# Designing a minibinder against a PD40 domain-containing protein

A tryptophan with a tyrosine nearby marked this site on a PD40 domain-containing protein from Flavobacteriaceae. The tryptophan sat on a strand whose backbone was available for pairing with a 74-residue minibinder. Every structure and binding effect described here was inferred by computation, not observed.

Target sequence: MRERPKAFREEINSGKWTAHPFIAPDESYLIWDSEQEDGYGDSDLYISFRQEDGSWGPAINMGPEINSKFEDNRGMVSHDGKYFFFNRIQHGKTFEESEVNIFWVNAQIIETLRKN

Starting binder: MIIIDRYFPKKPTDKDYEDLAKEVLEAAEEAEKNGLGMIVIPLYGVPNEKNFDMEKLVELYSKFKEEKEKEEKQ

Folding the sequences together gives this model.
Amino acid sequence: MRERPKAFREEINSGKWTAHPFIAPDESYLIWDSEQEDGYGDSDLYISFRQEDGSWGPAINMGPEINSKFEDNRGMVSHDGKYFFFNRIQHGKTFEESEVNIFWVNAQIIETLRKN
Amino acid sequence: MIIIDRYFPKKPTDKDYEDLAKEVLEAAEEAEKNGLGMIVIPLYGVPNEKNFDMEKLVELYSKFKEEKEKEEKQ
């Protein structure tokens, strides 16, 4: 895992658990998953946009169209920027009984969040 | 929504990932053609992320999409 800028680490690591960072190919945004008390579920996907001064903006929960009451993690975008992938894990009574789904959605959701 | 409902083994080979990436590419084209916004890939028997390499899937998808676009221009 490549090291990230100090300011990013301070902003991102405010949660209980932060993992699986993905930086956009043009470095204009950063996605990760984190366990936050005010999130939708076991783990949620978050995004931050690079500001004009080169710093990372505030962490934004990617919202209920992406996040759920289950574990949502490992967000990534295809190299052409068109599609956003992530995992959703519904944990069962045992590890072997968990349900895992890979989601593939139009990355337009990212541009909608960007216009904040 | 398009569902890619296939078995994906616990010890996948490079070919398993290549086949899946090509299926996802076809599904993505179908979704764009029909205005659908989501593809779901259930991973039967894959209980954790260590058994599935998301980065490999995304990389292969992107590679095959670029190759297909080049072939269509010829």
């Amino acid at each position: 895992m490549r090291e990230r800028p100090k300011a990013f680490r301070e902003e991102i690591n405010s949660g209980k658990w932060t993992a699986h960072p993905f930086i956009a190919p043009d470095e204009s945004y950063l996605i990760w998953d984190s366990e936050q008390e005010d999130g939708y579920g076991d783990s949620d996907l978050y995004i931050s946009f690079r500001q004009e001064d080169g710093s990372w903006g505030p962490a934004i929960n990617m919202g209920p169209e992406i996040n759920s009451k289950f574990e949502d993690n490992r967000g990534m975008v295809s190299h052409d920027g068109k599609y956003f992938f992530f995992n959703r894990i519904q944990h069962g009574k045992t590890f072997e009984e968990s349900e895992v789904n890979i989601f593939w959605v139009n990355a337009q959701i990212i541009e909608t969040l960007r216009k904040n | 929504m398009i569902i890619i409902d296939r078995y994906f083994p616990k010890k996948p080979t490079d070919k398993d990932y290549e086949d899946l990436a090509k299926e996802v590419l076809e599904a993505a084209e179908e979704a764009e053609k029909n205005g659908l916004g989501m593809i779901v890939i259930p991973l039967y028997g894959v209980p954790n992320e260590k058994n599935f390499d998301m980065e490999k899937l995304v990389e292969l998808y992107s590679k095959f999409k670029e190759e297909k676009e080049k072939e269509e221009k010829q």

Binder strand 2 paired with the target's V100, I102 and W104. Helix 1 lay against W104 and Y83, helix 2 crossed M76 and F85 toward H79, and a loop reached F95 and R74. Each round altered the best design so far and was compared with it. Below, residues numbered under 70 are the binder's and the rest are the target's, unless labelled otherwise.

## Helix 2 and the aromatic patch

Round 1 made L57M, at a helix 2 leucine with no steady target contact. Predicted affinity was essentially unchanged, and leucine stayed. The methionine only grazed I102, probably too lightly to matter.

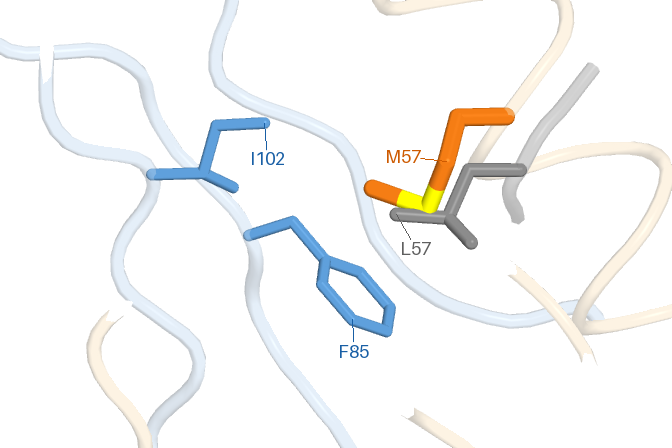
L57M near target F85 and I102, with the old side chain gray, the new one orange and target residues blue. In every panel, a dashed line is a polar contact in that particular model; the text goes by what most predictions agree on, which may be fewer bonds.

Round 2 combined A28G+E32K+V58E+Y61F. A28 had rested on Y83 and W104, E32 had hydrogen-bonded to Y83, V58 had touched M76 and F85, and Y61 had met S78, Y83 and W104. The calculation strongly disfavored the variant and gave no reliable pose. A charge against nonpolar M76 and F85 was one plausible cost among several.

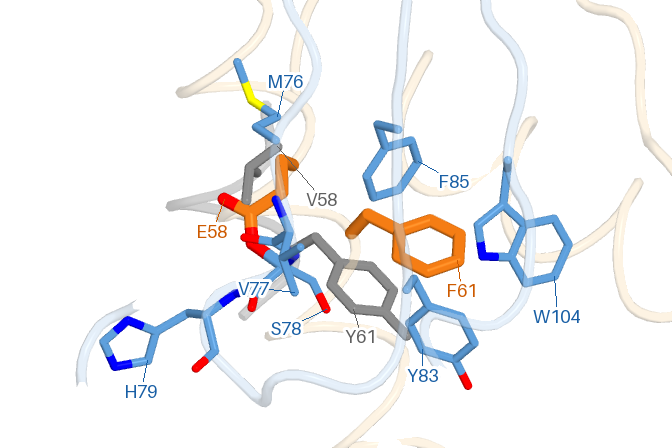
V58E and Y61F with target M76, H79, Y83, F85 and W104.

## The loop and its flanking strand and helices

In round 3, N48D replaced a loop asparagine that lay against F95. The model rated binding about as likely as before, so asparagine remained. Aspartate barely reached F95, suggesting that this contact contributed little.

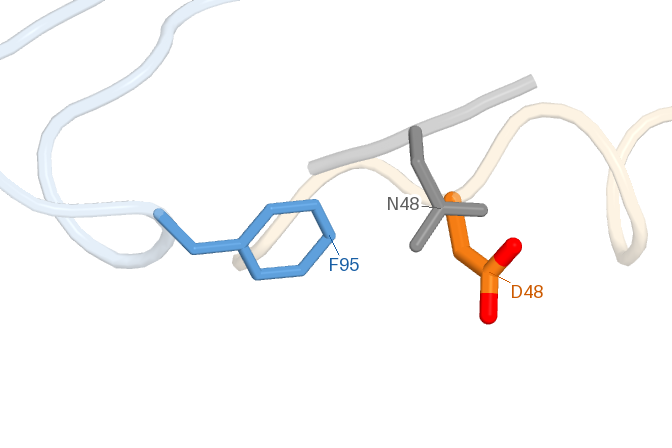
N48D beside target F95.

Round 4 tried A28Y+I41E+N48Y+L57M. A28 had touched Y83 and W104, I41 had paired with and leaned on I102, N48 had met F95, and L57 had lacked a steady partner. Predicted affinity decreased sharply, with no dependable placement. L57M had been neutral alone, so crowding at 28 or a charge at 41 seemed likelier causes.

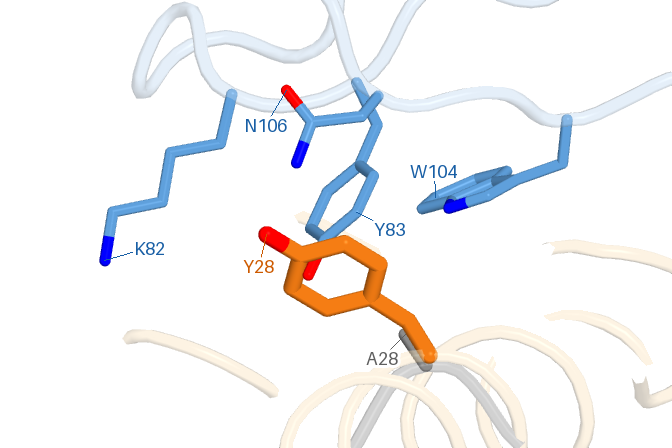
A28Y, laid onto the earlier design's pose, with target K82, Y83, W104 and N106.

V24A, in round 5, shortened a helix 1 valine that contacted W104. By the model, this variant was less likely to bind, and its pose was uncertain. Alanine may have left a gap beside the indole ring or in the binder's own core.

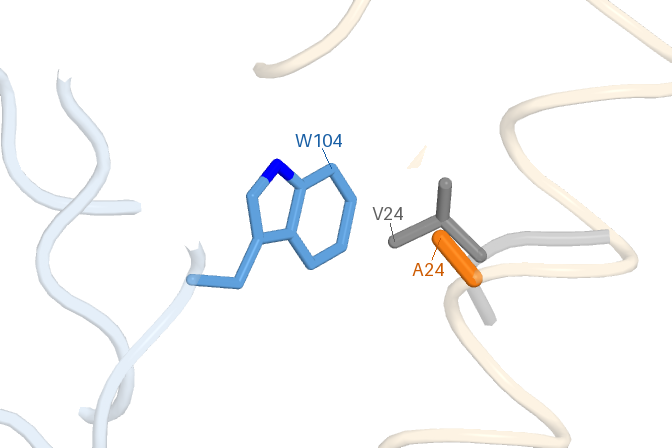
V24A beside target W104.

Round 6 introduced E32Y+N48P+L57W+Y61M. E32 had bonded to Y83, N48 had touched F95, L57 had made no steady contact, and Y61 had lain against S78, Y83 and W104. The set was disfavored by the calculation and could not be placed confidently. Disturbing two partners of Y83 may have contributed.

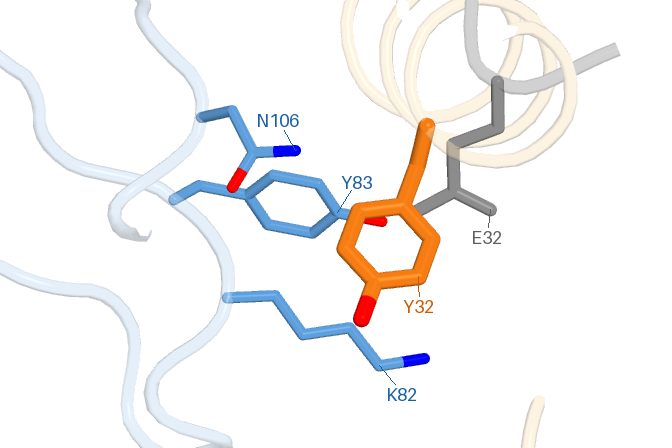
E32Y with target K82, Y83 and N106.

Round 7 tested V46N, where the loop valine had just brushed V100. Predicted affinity decreased, and no trustworthy pose emerged. So faint a contact hardly explained this; the loop may have needed a nonpolar residue to hold its shape.

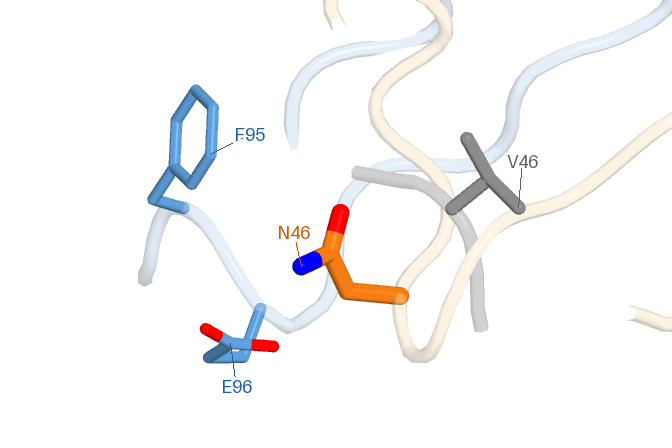
V46N, laid onto the earlier design's pose, near target F95 and E96.

Round 8 brought I39D+I41T+E55Y+E59D. The isoleucines had paired with and rested on W104 and I102, respectively, while E55 had touched M76 and E59 had grazed H79. The model judged binding much less likely and found no secure pose. Backbone hydrogen bonds need no particular side chain, but aspartate forms strands poorly, and both strand substitutions removed nonpolar surface, a possible explanation.

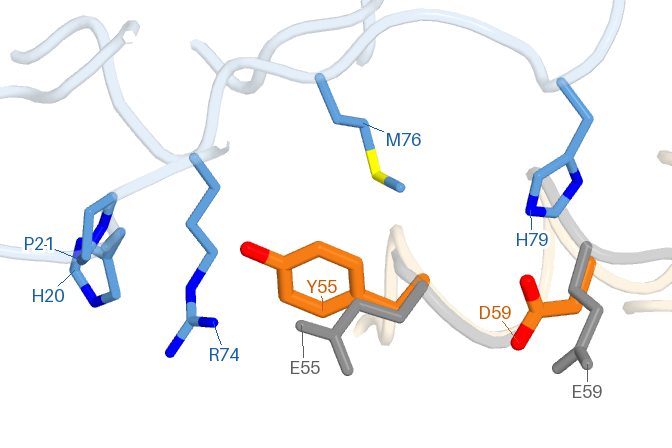
E55Y and E59D with target H20, P21, R74, M76 and H79.

Round 9 made N48D+E49Q+V58I+S62P. N48 had met F95, E49 had formed a salt bridge with R74, V58 had contacted M76 and F85, and S62 had hydrogen-bonded to the H79 backbone. The calculation disfavored the combination, leaving its pose in doubt. Glutamine cannot form a salt bridge and proline disrupts helices, so either could have mattered. The starting binder remained the best design so far.

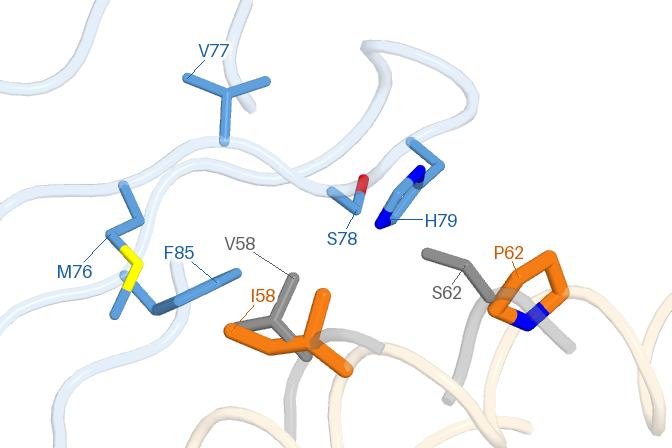
V58I and S62P with target M76, V77, S78, H79 and F85.

## Helix 1, the polar pocket and the paired strand

In round 10, E30I replaced a helix 1 glutamate with no steady target contact. Predicted affinity increased greatly, and the substitution was carried forward. Isoleucine made no steady contact either, but A31 now met W104, K65 met Y83, and E69 approached the like-charged D80. The effect was presumably indirect, perhaps through better packing within the binder.

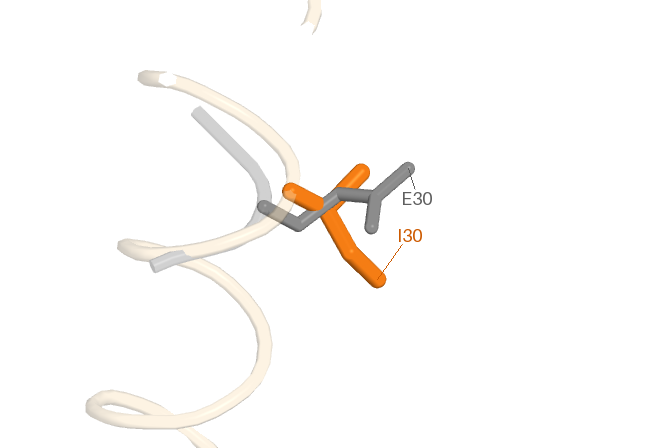
E30I, with no target residue close enough to be drawn.

Round 11 tested E49A. In the best design so far, this glutamate had salt-bridged R74, hydrogen-bonded to N73 and touched I89, while lying near the like-charged E71. Binding became less likely, by the model, so glutamate stayed. Alanine touched only V100, and V46 replaced N48 against F95. The lost polar bonds apparently outweighed any relief of repulsion.

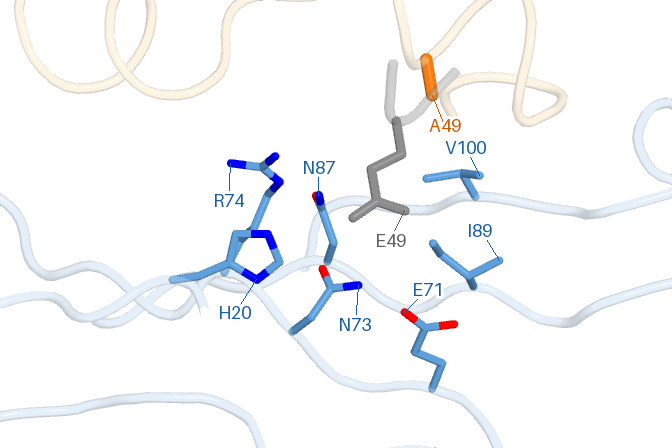
E49A with target E71, N73, R74, N87, I89 and V100.

Round 12 combined A28E+I41K+S62P+K65R. A28 had rested on W104, I41 had paired with I102, S62 had bonded to H79, and K65 had salt-bridged D80 and touched Y83. The calculation heavily disfavored this set and offered no credible pose. Charges against nonpolar surfaces and a proline in helix 2 were all plausible liabilities.

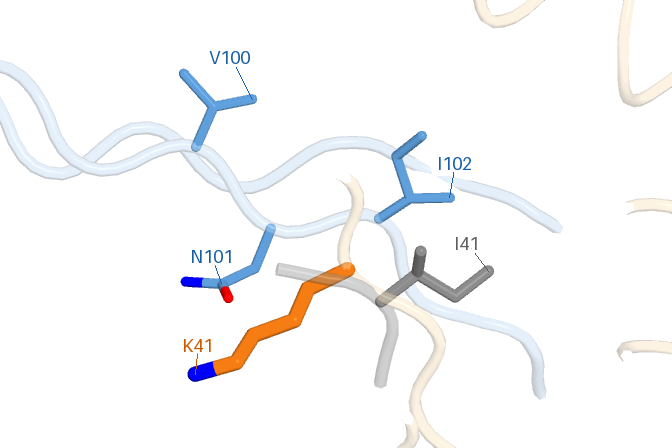
I41K, laid onto the earlier design's pose, with target V100, N101 and I102.

P42R, in round 13, changed a strand 2 proline that only skimmed V100 and N101. The calculation favored it, and it joined E30I in the best design so far. Arginine skimmed the same residues, while M54 gained contact with N87. Proline lacks a backbone NH, so replacing it may have made the strand more regular.

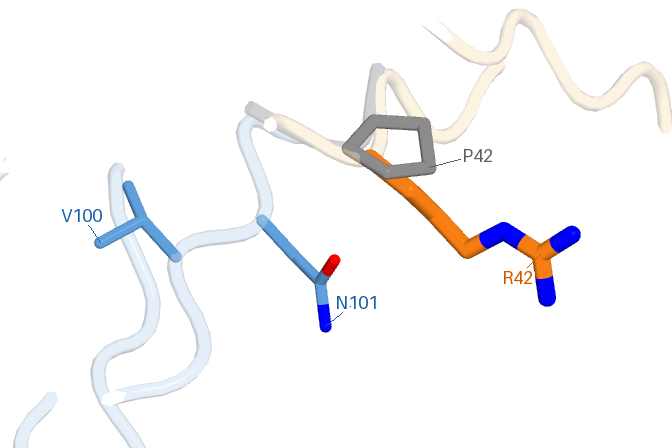
P42R beside target V100 and N101.

## The rim around H79 and Y83

Round 14 tried A31H+E32D+G37N+K65M. A31 had touched W104, E32 had bonded to Y83, G37 had brushed W104, V105 and N106, and K65 had engaged D80 and Y83. Predicted affinity decreased steeply. H31 lay on Y83 instead, D32 kept the hydrogen bond, N37 remained peripheral, and M65 barely reached D80. Losing the salt bridge, along with Y61's hydrogen bond to W104 and its contact with Y83, probably contributed.

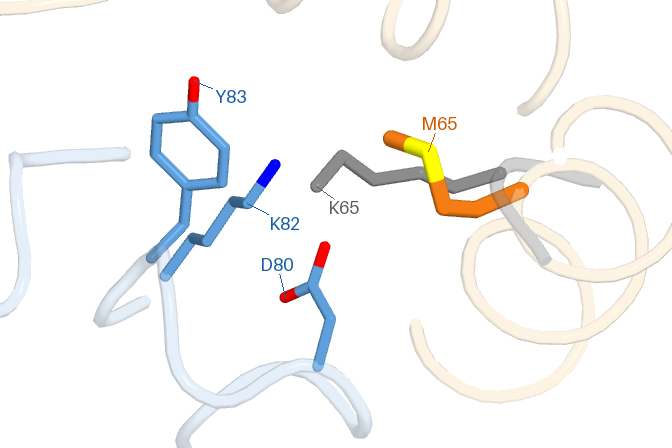
K65M with target D80, K82 and Y83.

Round 15 made E32D+I39V+Y61L+S62R. E32 had bonded to Y83, I39 to the W104 backbone and S62 to the H79 backbone; Y61 had contacted S78, Y83 and F85 and hydrogen-bonded to W104. The variant was far less likely to bind, by the model, and had no reliable pose. Leucine could not supply tyrosine's hydrogen bond, though this round isolated no cause.

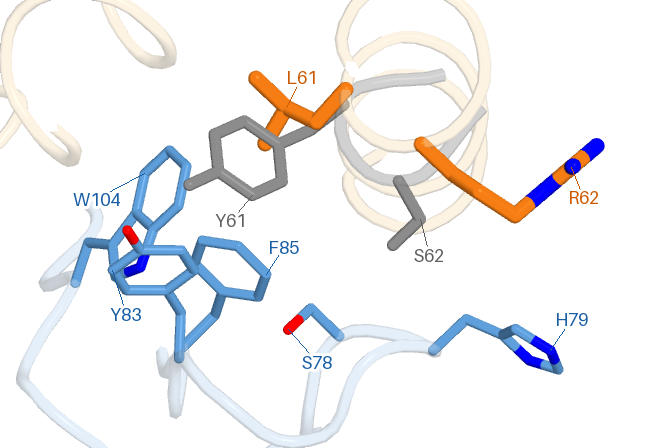
Y61L and S62R with target S78, H79, Y83, F85 and W104.

Round 16 introduced A28D+E32D+F52G+E66D. A28 had touched W104, E32 had bonded to Y83, F52 had covered I102, and E66 had grazed H79. The calculation strongly disfavored it. The pose shifted: D28 and D32 salt-bridged K82, D28 bonded to Y83, G52 left I102, and D66 still grazed H79. A31 and I39 lost contact with W104, and M38 with F103. The new bonds, and new W104 contacts from V24 and I41, apparently could not compensate.

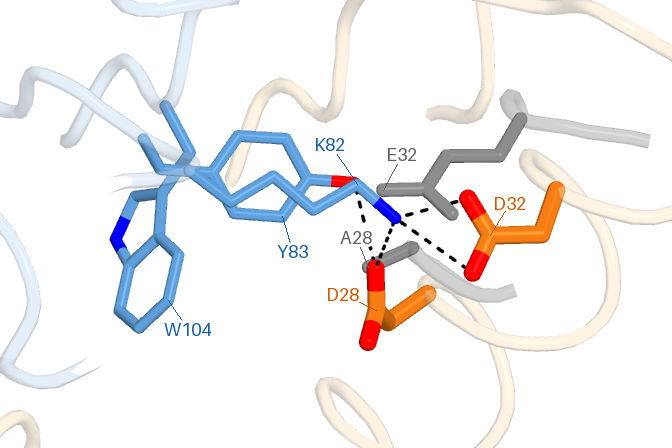
A28D and D32 from the E32D substitution, with target K82, Y83 and W104.

Round 17 tested S62R alone, replacing the serine that touched H79 and bonded to its backbone. A large decrease in predicted affinity followed. Arginine still touched H79 but lost the hydrogen bond. A28 and A31 left W104, which V24 now met, and E32 traded its Y83 bond for a salt bridge with K82. The long side chain probably displaced the binder, and may also have hurt in round 15.

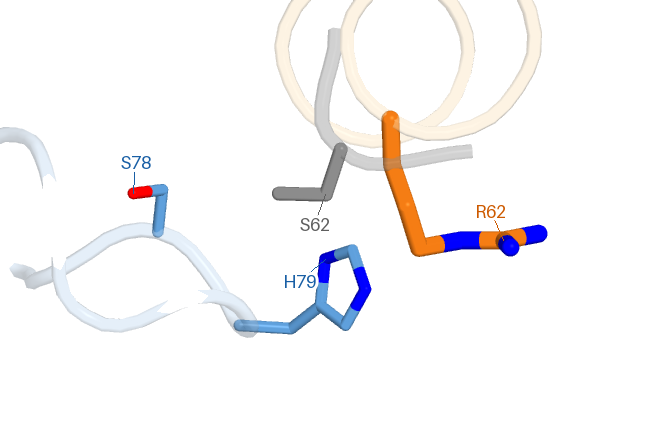
S62R beside target S78 and H79.

## Along helix 1 and across to M76

In round 18, D16F replaced a helix 1 aspartate lacking steady target contact. The calculation showed no real preference, so aspartate was retained. Phenylalanine found no partner either, likely being too distant. M54's contact with F85 and K65's salt bridge with D80 disappeared without evident cost.

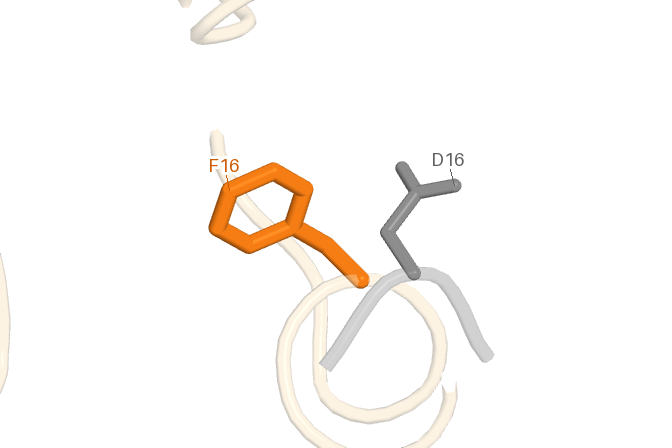
D16F, with no target residue within drawing range.

Round 19 combined A28S+E29V+V46I+E55K. A28 had rested on W104 and E55 on M76, while E29 and V46 had no steady contacts. Predicted affinity increased, and all four were kept. S28 and K55 preserved their predecessors' contacts, V29 and I46 made no steady ones, and M54 gained R74. These contacts did not single out a cause, though serine was evidently small enough to fit beside W104.

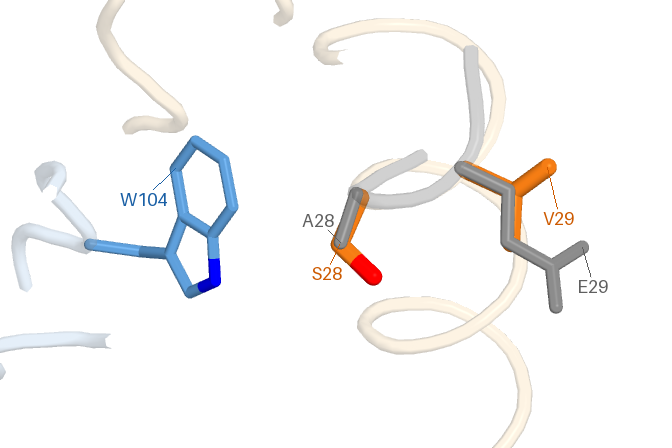
A28S and E29V near target W104.

## The whole interface

The best design overall carried A28S+E29V+E30I+P42R+V46I+E55K. By the model, it was far more likely to bind than the starting binder, and its interface was confidently predicted.

Final binder: MIIIDRYFPKKPTDKDYEDLAKEVLEASVIAEKNGLGMIVIRLYGIPNEKNFDMKKLVELYSKFKEEKEKEEKQ

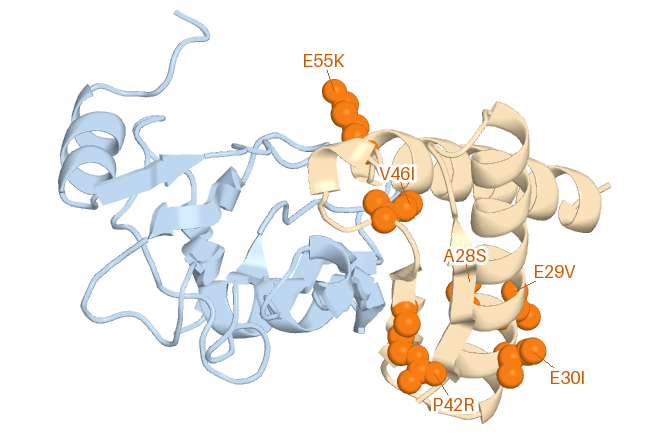
The final complex, with the target pale blue, the binder pale orange and side chains that differ from the start as orange spheres.

The predictions favored a nonpolar strand, with binder I39, I41 and L43 pairing with target W104, I102 and V100, and M38 and V40 covering F103. Small residues at 28 and 31 sat against W104, and valine was preferred to alanine at 24. F52, M54 and V58 covered the patch formed by target I102, F85 and M76, and Y61 spanned Y83, F85 and W104. Much of this rested on modelled contacts and combined substitutions.

Single substitutions gave firmer support to glutamate at 49 for target R74 and N73, and serine at 62 for the H79 backbone. E32 and K65 supplied partners for Y83 and D80, although the D80 salt bridge appeared dispensable. The calculation also favored isoleucine at 30 and arginine over proline at 42, both with little or no target contact.

The predictions argued against arginine at 62, alanine at 49 and asparagine at 46. Less directly, they warned against polar or charged side chains at 39 and 41, bulk or charge at 28, and proline in helix 2.